# Fitting a minibinder to a bacterial core-binding domain protein

The target is a bacterial core-binding (CB) domain-containing protein: MNLKPLLTSEQQQLFKSIRELQNLLNNGTLTSSGAVQLKEMTQKQKEKLVSEIYFKNKRRKEFYTCKDGRIKSYNPQFIANTREELIDKLYEYYFNNTLEDVYKQWVKHRSKTKIVSGKTIEEDIGIWNRFLAKSEVSQMQIAEIKPKHLMKLFQTWTGNGLITRKDFNNRKSVLNGIFRFAVLNEVIAYNPITSIPCNDLKYKLPSAKKKSVYD

The starting binder has 73 residues: MSKEEKEDKKLQKKIAKKLEKLMKKVKKLIAKGKLLDAINETLDFLDEYSKEMDDSNWDKKFGVGIILFEAAQ

Predicted complex (target, then binder):
Amino acid sequence: MNLKPLLTSEQQQLFKSIRELQNLLNNGTLTSSGAVQLKEMTQKQKEKLVSEIYFKNKRRKEFYTCKDGRIKSYNPQFIANTREELIDKLYEYYFNNTLEDVYKQWVKHRSKTKIVSGKTIEEDIGIWNRFLAKSEVSQMQIAEIKPKHLMKLFQTWTGNGLITRKDFNNRKSVLNGIFRFAVLNEVIAYNPITSIPCNDLKYKLPSAKKKSVYD
Amino acid sequence: MSKEEKEDKKLQKKIAKKLEKLMKKVKKLIAKGKLLDAINETLDFLDEYSKEMDDSNWDKKFGVGIILFEAAQ
Repeated sequence: MNLKPLLTSEQQQLFKSIRELQNLLNNGTLTSSGAVQLKEMTQKQKEKLVSEIYFKNKRRKEFYTCKDGRIKSYNPQFIANTREELIDKLYEYYFNNTLEDVYKQWVKHRSKTKIVSGKTIEEDIGIWNRFLAKSEVSQMQIAEIKPKHLMKLFQTWTGNGLITRKDFNNRKSVLNGIFRFAVLNEVIAYNPITSIPCNDLKYKLPSAKKKSVYD
Repeated sequence: MSKEEKEDKKLQKKIAKKLEKLMKKVKKLIAKGKLLDAINETLDFLDEYSKEMDDSNWDKKFGVGIILFEAAQ
């Protein structure tokens, strides 16, 4: 399966620095030949980086040209009027490594390596689908997820009073597995869960499901 | 020459010296394969001086010295 490639922290910084340089040069009214040359060379470097990622595992080393003259990519599929526009779409696609993108790579890795049972993987997928997939953090860039975002998520789990400590720990374990995978692959430098004082939240949760008070 | 013209010439000479140092540093970084560092040094310089640079500094010093991106091709 052709999953979205994850950028390392160094690649993310390179993408960020190129974007900042382009913004500086494009927002000004600089018309000198030196500034124009720098704008052009910056775009060429952007194209080189994107092309290296896109074509790495492709047999065909050129974008497709549609009958109407538009330029097309596959996996991911984009269509654009110019090569520059297509490169810009691919650039934004790759520069957006979300928590969900990392989750998918994490599940694929565990399935391929079989370091855990298929039952464990199925249980973790179920937890993701029920409690994480629709959360605000699932679509955030993983490098931008801070402890405050995770604390807000955890509070949505504990707010109805029906969750046990085991239920909380199972959900946190999935999230922690995703972040640890991101650290191991150098996508982020620090796991944001490690700074959250979860004991305060869990202390108020029951150890097991409540039984009828009439017994 | 007006006071403003003398002050601008002094500023442009100062910028030209800093630009020369930047270009030497960028060349060394590119030779070592440190593209990210070279881009960041260029960005830091432009954040400080791009609004103040005259066309001479842009065309003579910076345009000739855009070796960073030519070498990276």

The site is mostly helical, with hydrophobic target residues such as Leu14, Leu21, Leu24 and Met41 among polar ones such as Ser17 and Gln45. The binder meets it with helices 2 and 3 and its C-terminal loop. All structures here are predicted, and every binding outcome is inferred from them rather than measured.

Each variant is compared with the current lead, initially the starting binder. Residues belong to the binder unless marked as the target's.

## The face formed by helices 2 and 3

Q: What does Leu36→Trp/Leu46→Phe/Gly63→Asn/Phe69→Met do?

A: Predicted binding is greatly reduced. In the current lead, Leu36 lies against target Gln13 and Leu14, Leu46 against target Leu24, and Phe69 against target Met41. Aromatic rings may crowd the leucine sites on helix 2, but the variant cannot be placed reliably and no single substitution can be blamed.

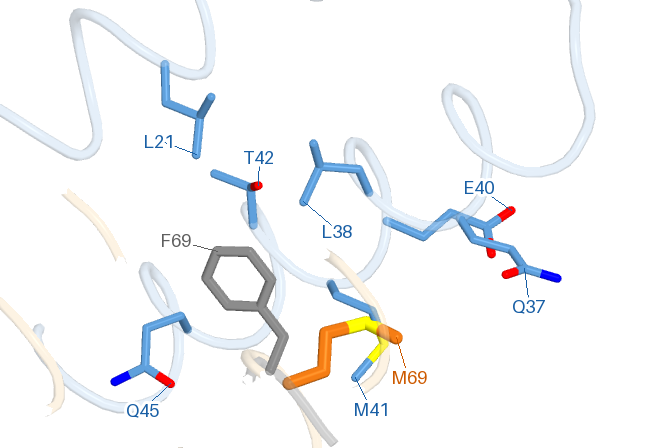
Phe69→Met overlaid on the earlier pose near target Met41 and Gln45, with the old side chain gray, the new one orange and target residues blue. Here and below, any dashes link polar atoms that lie close in one sampled model; the discussion ignores those that don't recur across predictions.

Q: How does Gly63→Leu/Phe69→Ser, confined to helix 3, fare?

A: It is predicted to be damaging, and its docking is uncertain. Gly63 has no stable target contact to lose, whereas serine removes the ring that covers target Met41. Lost hydrophobic packing is plausible, though the added leucine could also interfere.

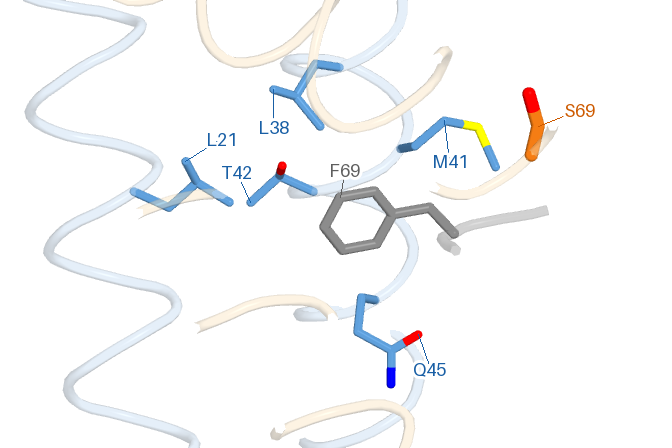
Phe69→Ser overlaid on the earlier pose near target Leu21, Met41 and Gln45.

Q: What about Asn40→Gly/Glu70→Phe?

A: Predicted binding is sharply reduced, with no dependable pose. Asn40 hydrogen-bonds to target Ser17; glycine removes that side chain and may loosen helix 2. Glu70 has no lasting target partner, but a hydrophobic ring in its loop could contribute too.

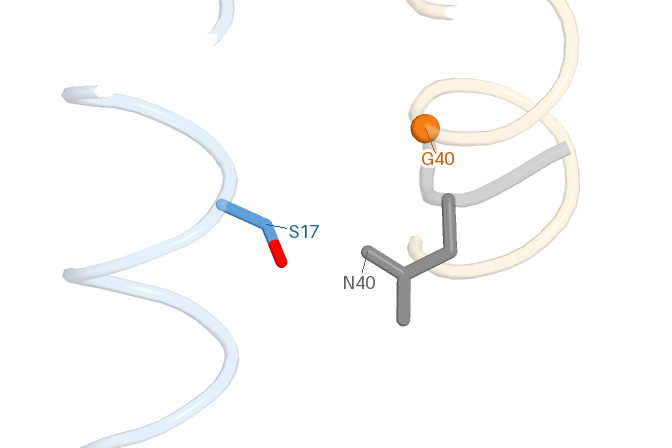
Asn40→Gly overlaid on the earlier pose beside target Ser17.

Q: What follows from Asp47→Glu/Asp59→Thr/Glu70→Ile/Ala72→Glu?

A: The combination is predicted to be very damaging. In the current lead, Asp47 grazes target Leu24, Asp59 hydrogen-bonds to target Ser33 and Gly34, and Ala72 touches target Gln45 while its backbone bonds to target Lys48. Without a trustworthy pose for the variant, the cause stays open.

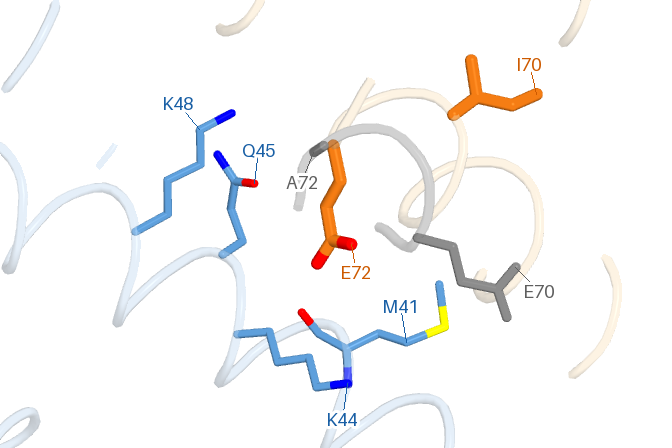
Ala72→Glu/Glu70→Ile near target Met41, Lys44, Gln45 and Lys48.

Q: How does the chemically conservative Leu36→Ile/Ser50→Thr/Asp59→Glu/Ile66→Leu compare?

A: Predicted binding is much reduced, and no clear pose emerges. Branching changes at Leu36, beside target Gln13 and Leu14, and at Ile66, beside target Met41, while the hydrogen-bonding Asp59 lengthens. Shape may matter even when chemical class is preserved.

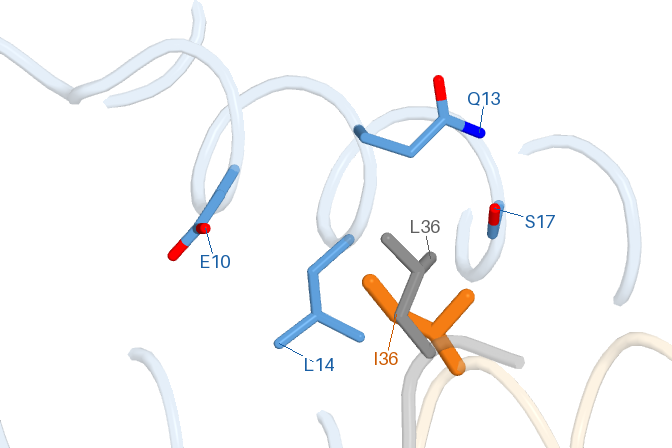
Leu36→Ile near target Glu10, Gln13, Leu14 and Ser17.

Q: And Asp47→Gln/Ser50→Gly/Phe62→Met/Ala71→Ser?

A: Predicted binding is improved, and this variant becomes the current lead. Gln47 settles against target Leu24, which aspartate only brushes, while Gly50 gives up a marginal contact there. Met62 reaches target Gln37, where phenylalanine has no steady partner, and the Ser71 backbone hydrogen-bonds to target Lys48. A longer, neutral side chain plausibly suits a leucine neighbour better than a short acid, but credit belongs to the whole set.

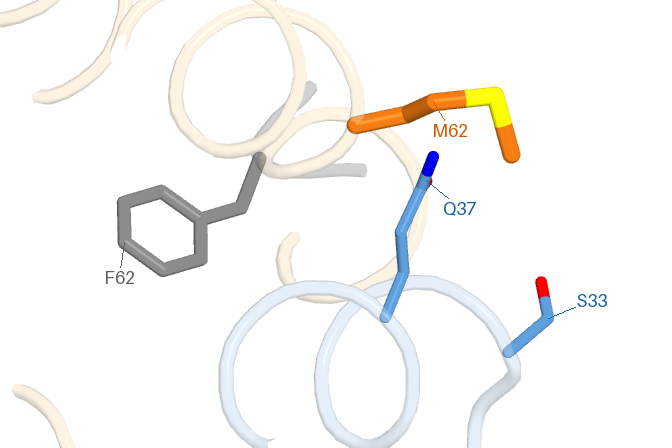
Phe62→Met near target Ser33 and Gln37, with the old binder overlaid on the new pose.

## Helix 2 and the C-terminal loop

Q: What happens with Leu35→Phe alone?

A: Predicted binding is reduced. Phenylalanine keeps leucine's contact with target Leu14 and adds target Gln45. However, Ala72 loses that same glutamine and Ser71 loses its bond to target Lys48, suggesting that the ring displaces the loop.

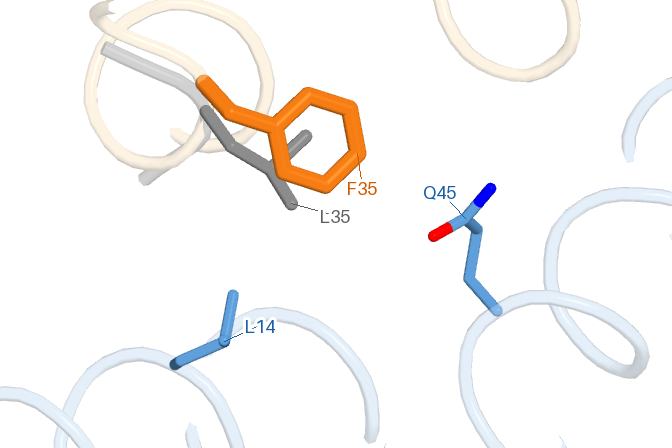
Leu35→Phe beside target Leu14 and Gln45.

Q: What if amides become acids, in Asn40→Asp/Gln73→Glu?

A: This is predicted to be damaging. Asp40 still hydrogen-bonds to target Ser17, and Ile66 gains target Gln37, but Glu73 loses a faint contact with target Lys48, and Ser71 and Ala72 lose their holds on target Lys48 and Gln45. A charge at position 40 may cost more to remove from water, or the loop shift may be responsible.

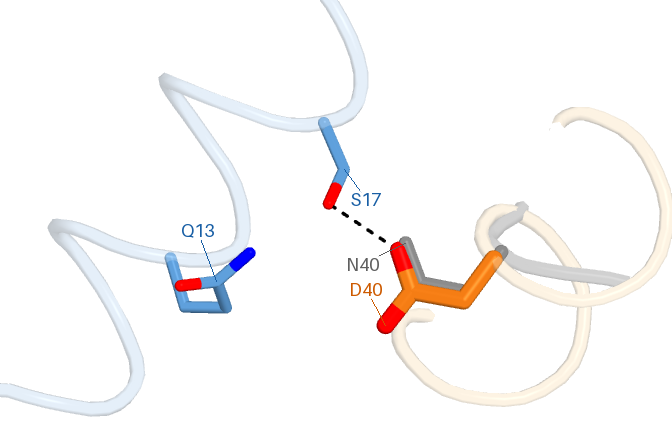
Asn40→Asp near target Gln13 and Ser17.

Q: Where does Ser71→Asn leave the design?

A: Predicted binding is essentially unchanged, so serine stays. Either residue bonds to target Lys48 through its backbone, which may explain the tolerance. Met62 also picks up target Gly34, without evident benefit.

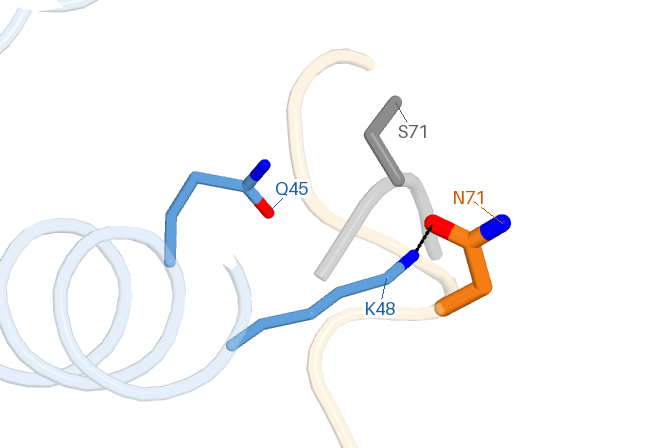
Ser71→Asn near target Gln45 and Lys48.

Q: How about Leu43→Tyr/Ser71→His?

A: Predicted binding is reduced. Tyr43 retains leucine's contacts with target Glu20 and Leu21 and extends to target Leu24. Meanwhile His71 only skims target Lys48, and Ala72 leaves target Gln45. Either larger side chain could alter how the binder sits.

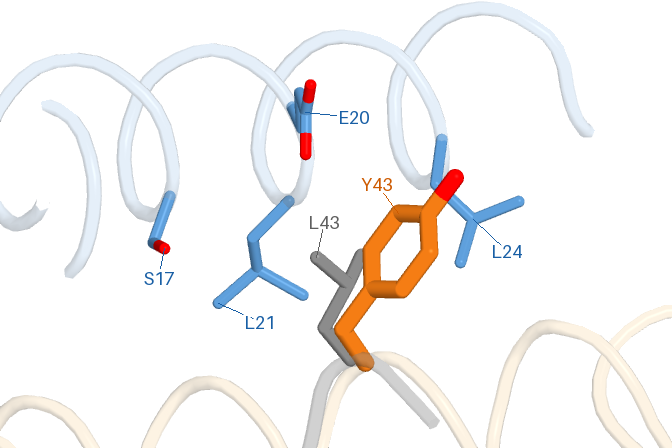
Leu43→Tyr among target Ser17, Glu20, Leu21 and Leu24.

## The hydrophobic patch and its surroundings

Q: What comes of Lys61→Gln/Ile67→Ala, in helix 3?

A: The pair is predicted to be advantageous and is carried forward. Neither original residue contacts the target steadily, and of their replacements only Gln61 brushes it, at target Leu38. Trp58 gains packing against target Ser32, while hydrogen bonds from Asp59 to target Ser33 and from Ser71 to target Lys48 disappear. Those bonds look dispensable, but the contacts do not clearly explain the gain.

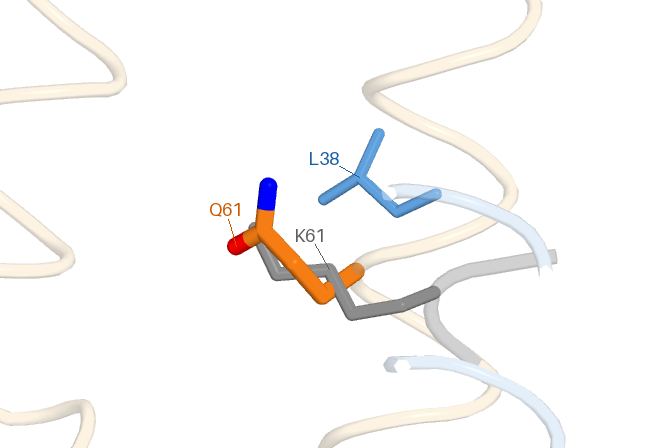
Lys61→Gln beside target Leu38.

Q: What is the effect of Leu46→Gly/Gln61→Asn?

A: Predicted binding is severely reduced, leaving no reliable placement. Glycine removes the side chain resting on target Leu24 and may destabilize helix 2. That seems likelier to matter than shortening the peripheral Gln61, although the two are not separated.

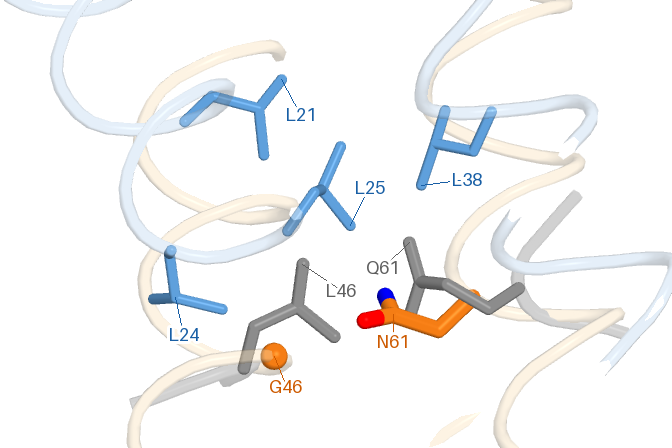
Leu46→Gly/Gln61→Asn overlaid on the earlier pose near target Leu21, Leu24, Leu25 and Leu38.

Q: And a charge reversal in the binder's helix 1, Glu20→Lys?

A: It is predicted to be tolerated, with no clear gain, and is not kept. Neither side chain engages the target, which probably explains the indifference, even though Leu36 gains contact with target Leu14.

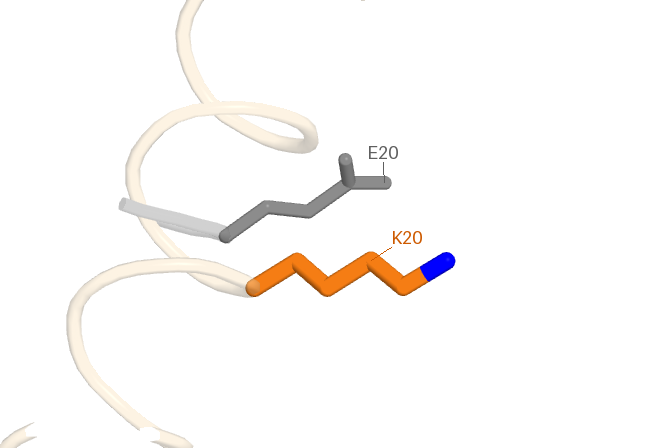
Binder Glu20→Lys, with no target residue close enough to draw.

Q: How does Leu36→Tyr/Leu46→Tyr/Ile66→Met/Phe69→His perform?

A: It is predicted to be highly damaging, and its pose is unresolved. In the current lead, Leu36 meets target Gln13, Leu46 target Leu24, and Ile66 target Met41, while Phe69 spans target Leu21, Met41 and Gln45. Bulky tyrosines and a more polar histidine may fit this largely hydrophobic surface poorly.

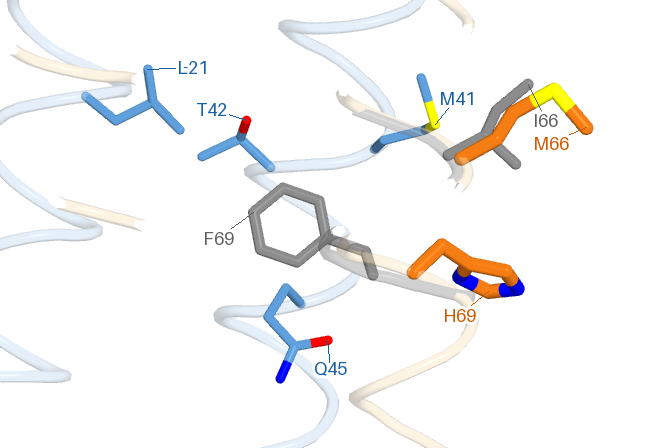
Phe69→His/Ile66→Met overlaid on the earlier pose near target Leu21, Met41 and Gln45.

Q: What does Met23→Glu/Asp59→Asn/Met62→Phe/Ser71→Ala bring?

A: Predicted binding is reduced. Asn59 keeps the bond to the target Gly34 backbone and adds target Ser33, and Phe62 spreads beyond target Gln37 to target Gly34 and Met41. Yet Phe69 loses target Leu21, perhaps nudged by the new ring. Ala71 scarcely reaches target Lys48, and Glu23, off the interface in helix 1, might disturb the binder's own fold.

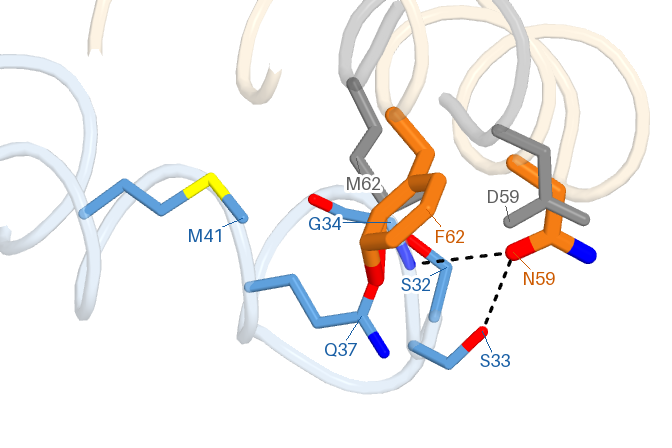
Met62→Phe/Asp59→Asn near target Ser33, Gly34, Gln37 and Met41.

Q: What does shortening a loop acid, Glu70→Asp, do?

A: Predicted binding is improved, and the substitution is kept. Neither acid contacts the target steadily; Asp55 loses its packing against target Ser32, and Asp59 its bond to the target Gly34 backbone. These contacts do not explain the improvement.

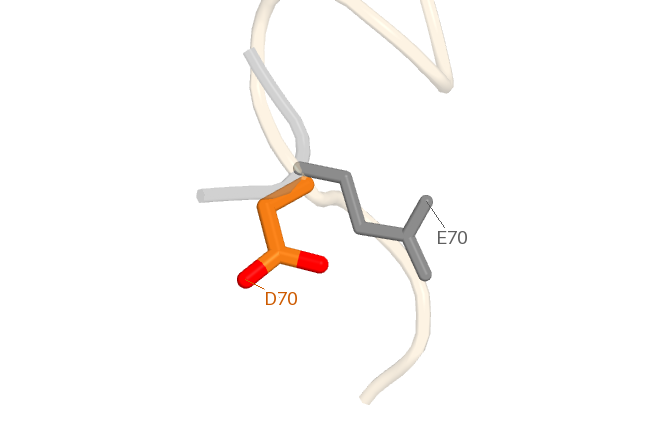
Glu70→Asp, with no target residue close enough to draw.

## The interface as a whole

The best design carries Asp47→Gln/Ser50→Gly/Lys61→Gln/Phe62→Met/Ile67→Ala/Glu70→Asp/Ala71→Ser, and its predicted binding is greatly improved over the start.

Its sequence is: MSKEEKEDKKLQKKIAKKLEKLMKKVKKLIAKGKLLDAINETLDFLQEYGKEMDDSNWDKQMGVGIALFDSAQ

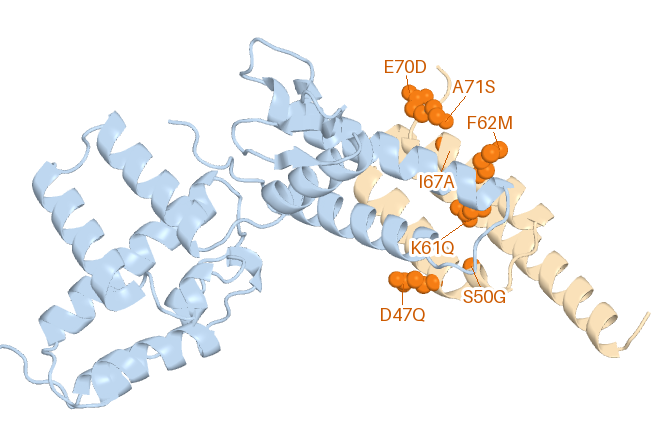
The final complex, with the target pale blue, the binder pale orange and side chains that differ from the start as orange spheres.

On helix 2, the predictions favor an aliphatic stripe: Leu35 on target Leu14, Leu36 on target Gln13, Ile39 on target Ser17 and Ile18, Leu43 on target Glu20 and Leu21, and Leu46 on target Leu24. Neutral amides accompany it, with Asn40 bonding to target Ser17 and Gln47 lying against target Leu24.

On helix 3, they favor Trp58 across target Leu25, Leu30, Ser32, Gly34 and Ala35, flexible Met62 on target Gln37, and hydrophobic Ile66 and Phe69 around target Met41. In the loop, aspartate is preferred to glutamate at position 70. Ile39 and Trp58 are never varied, and most other preferences rest on grouped substitutions.

The predictions argue against phenylalanine at 35 and, less directly, against aromatic rings at 36, 43 or 46, glycine at 40 or 46, an acid at 40, and smaller or more polar residues at 69. They favor preserving the fit of these helices over simply adding contacts.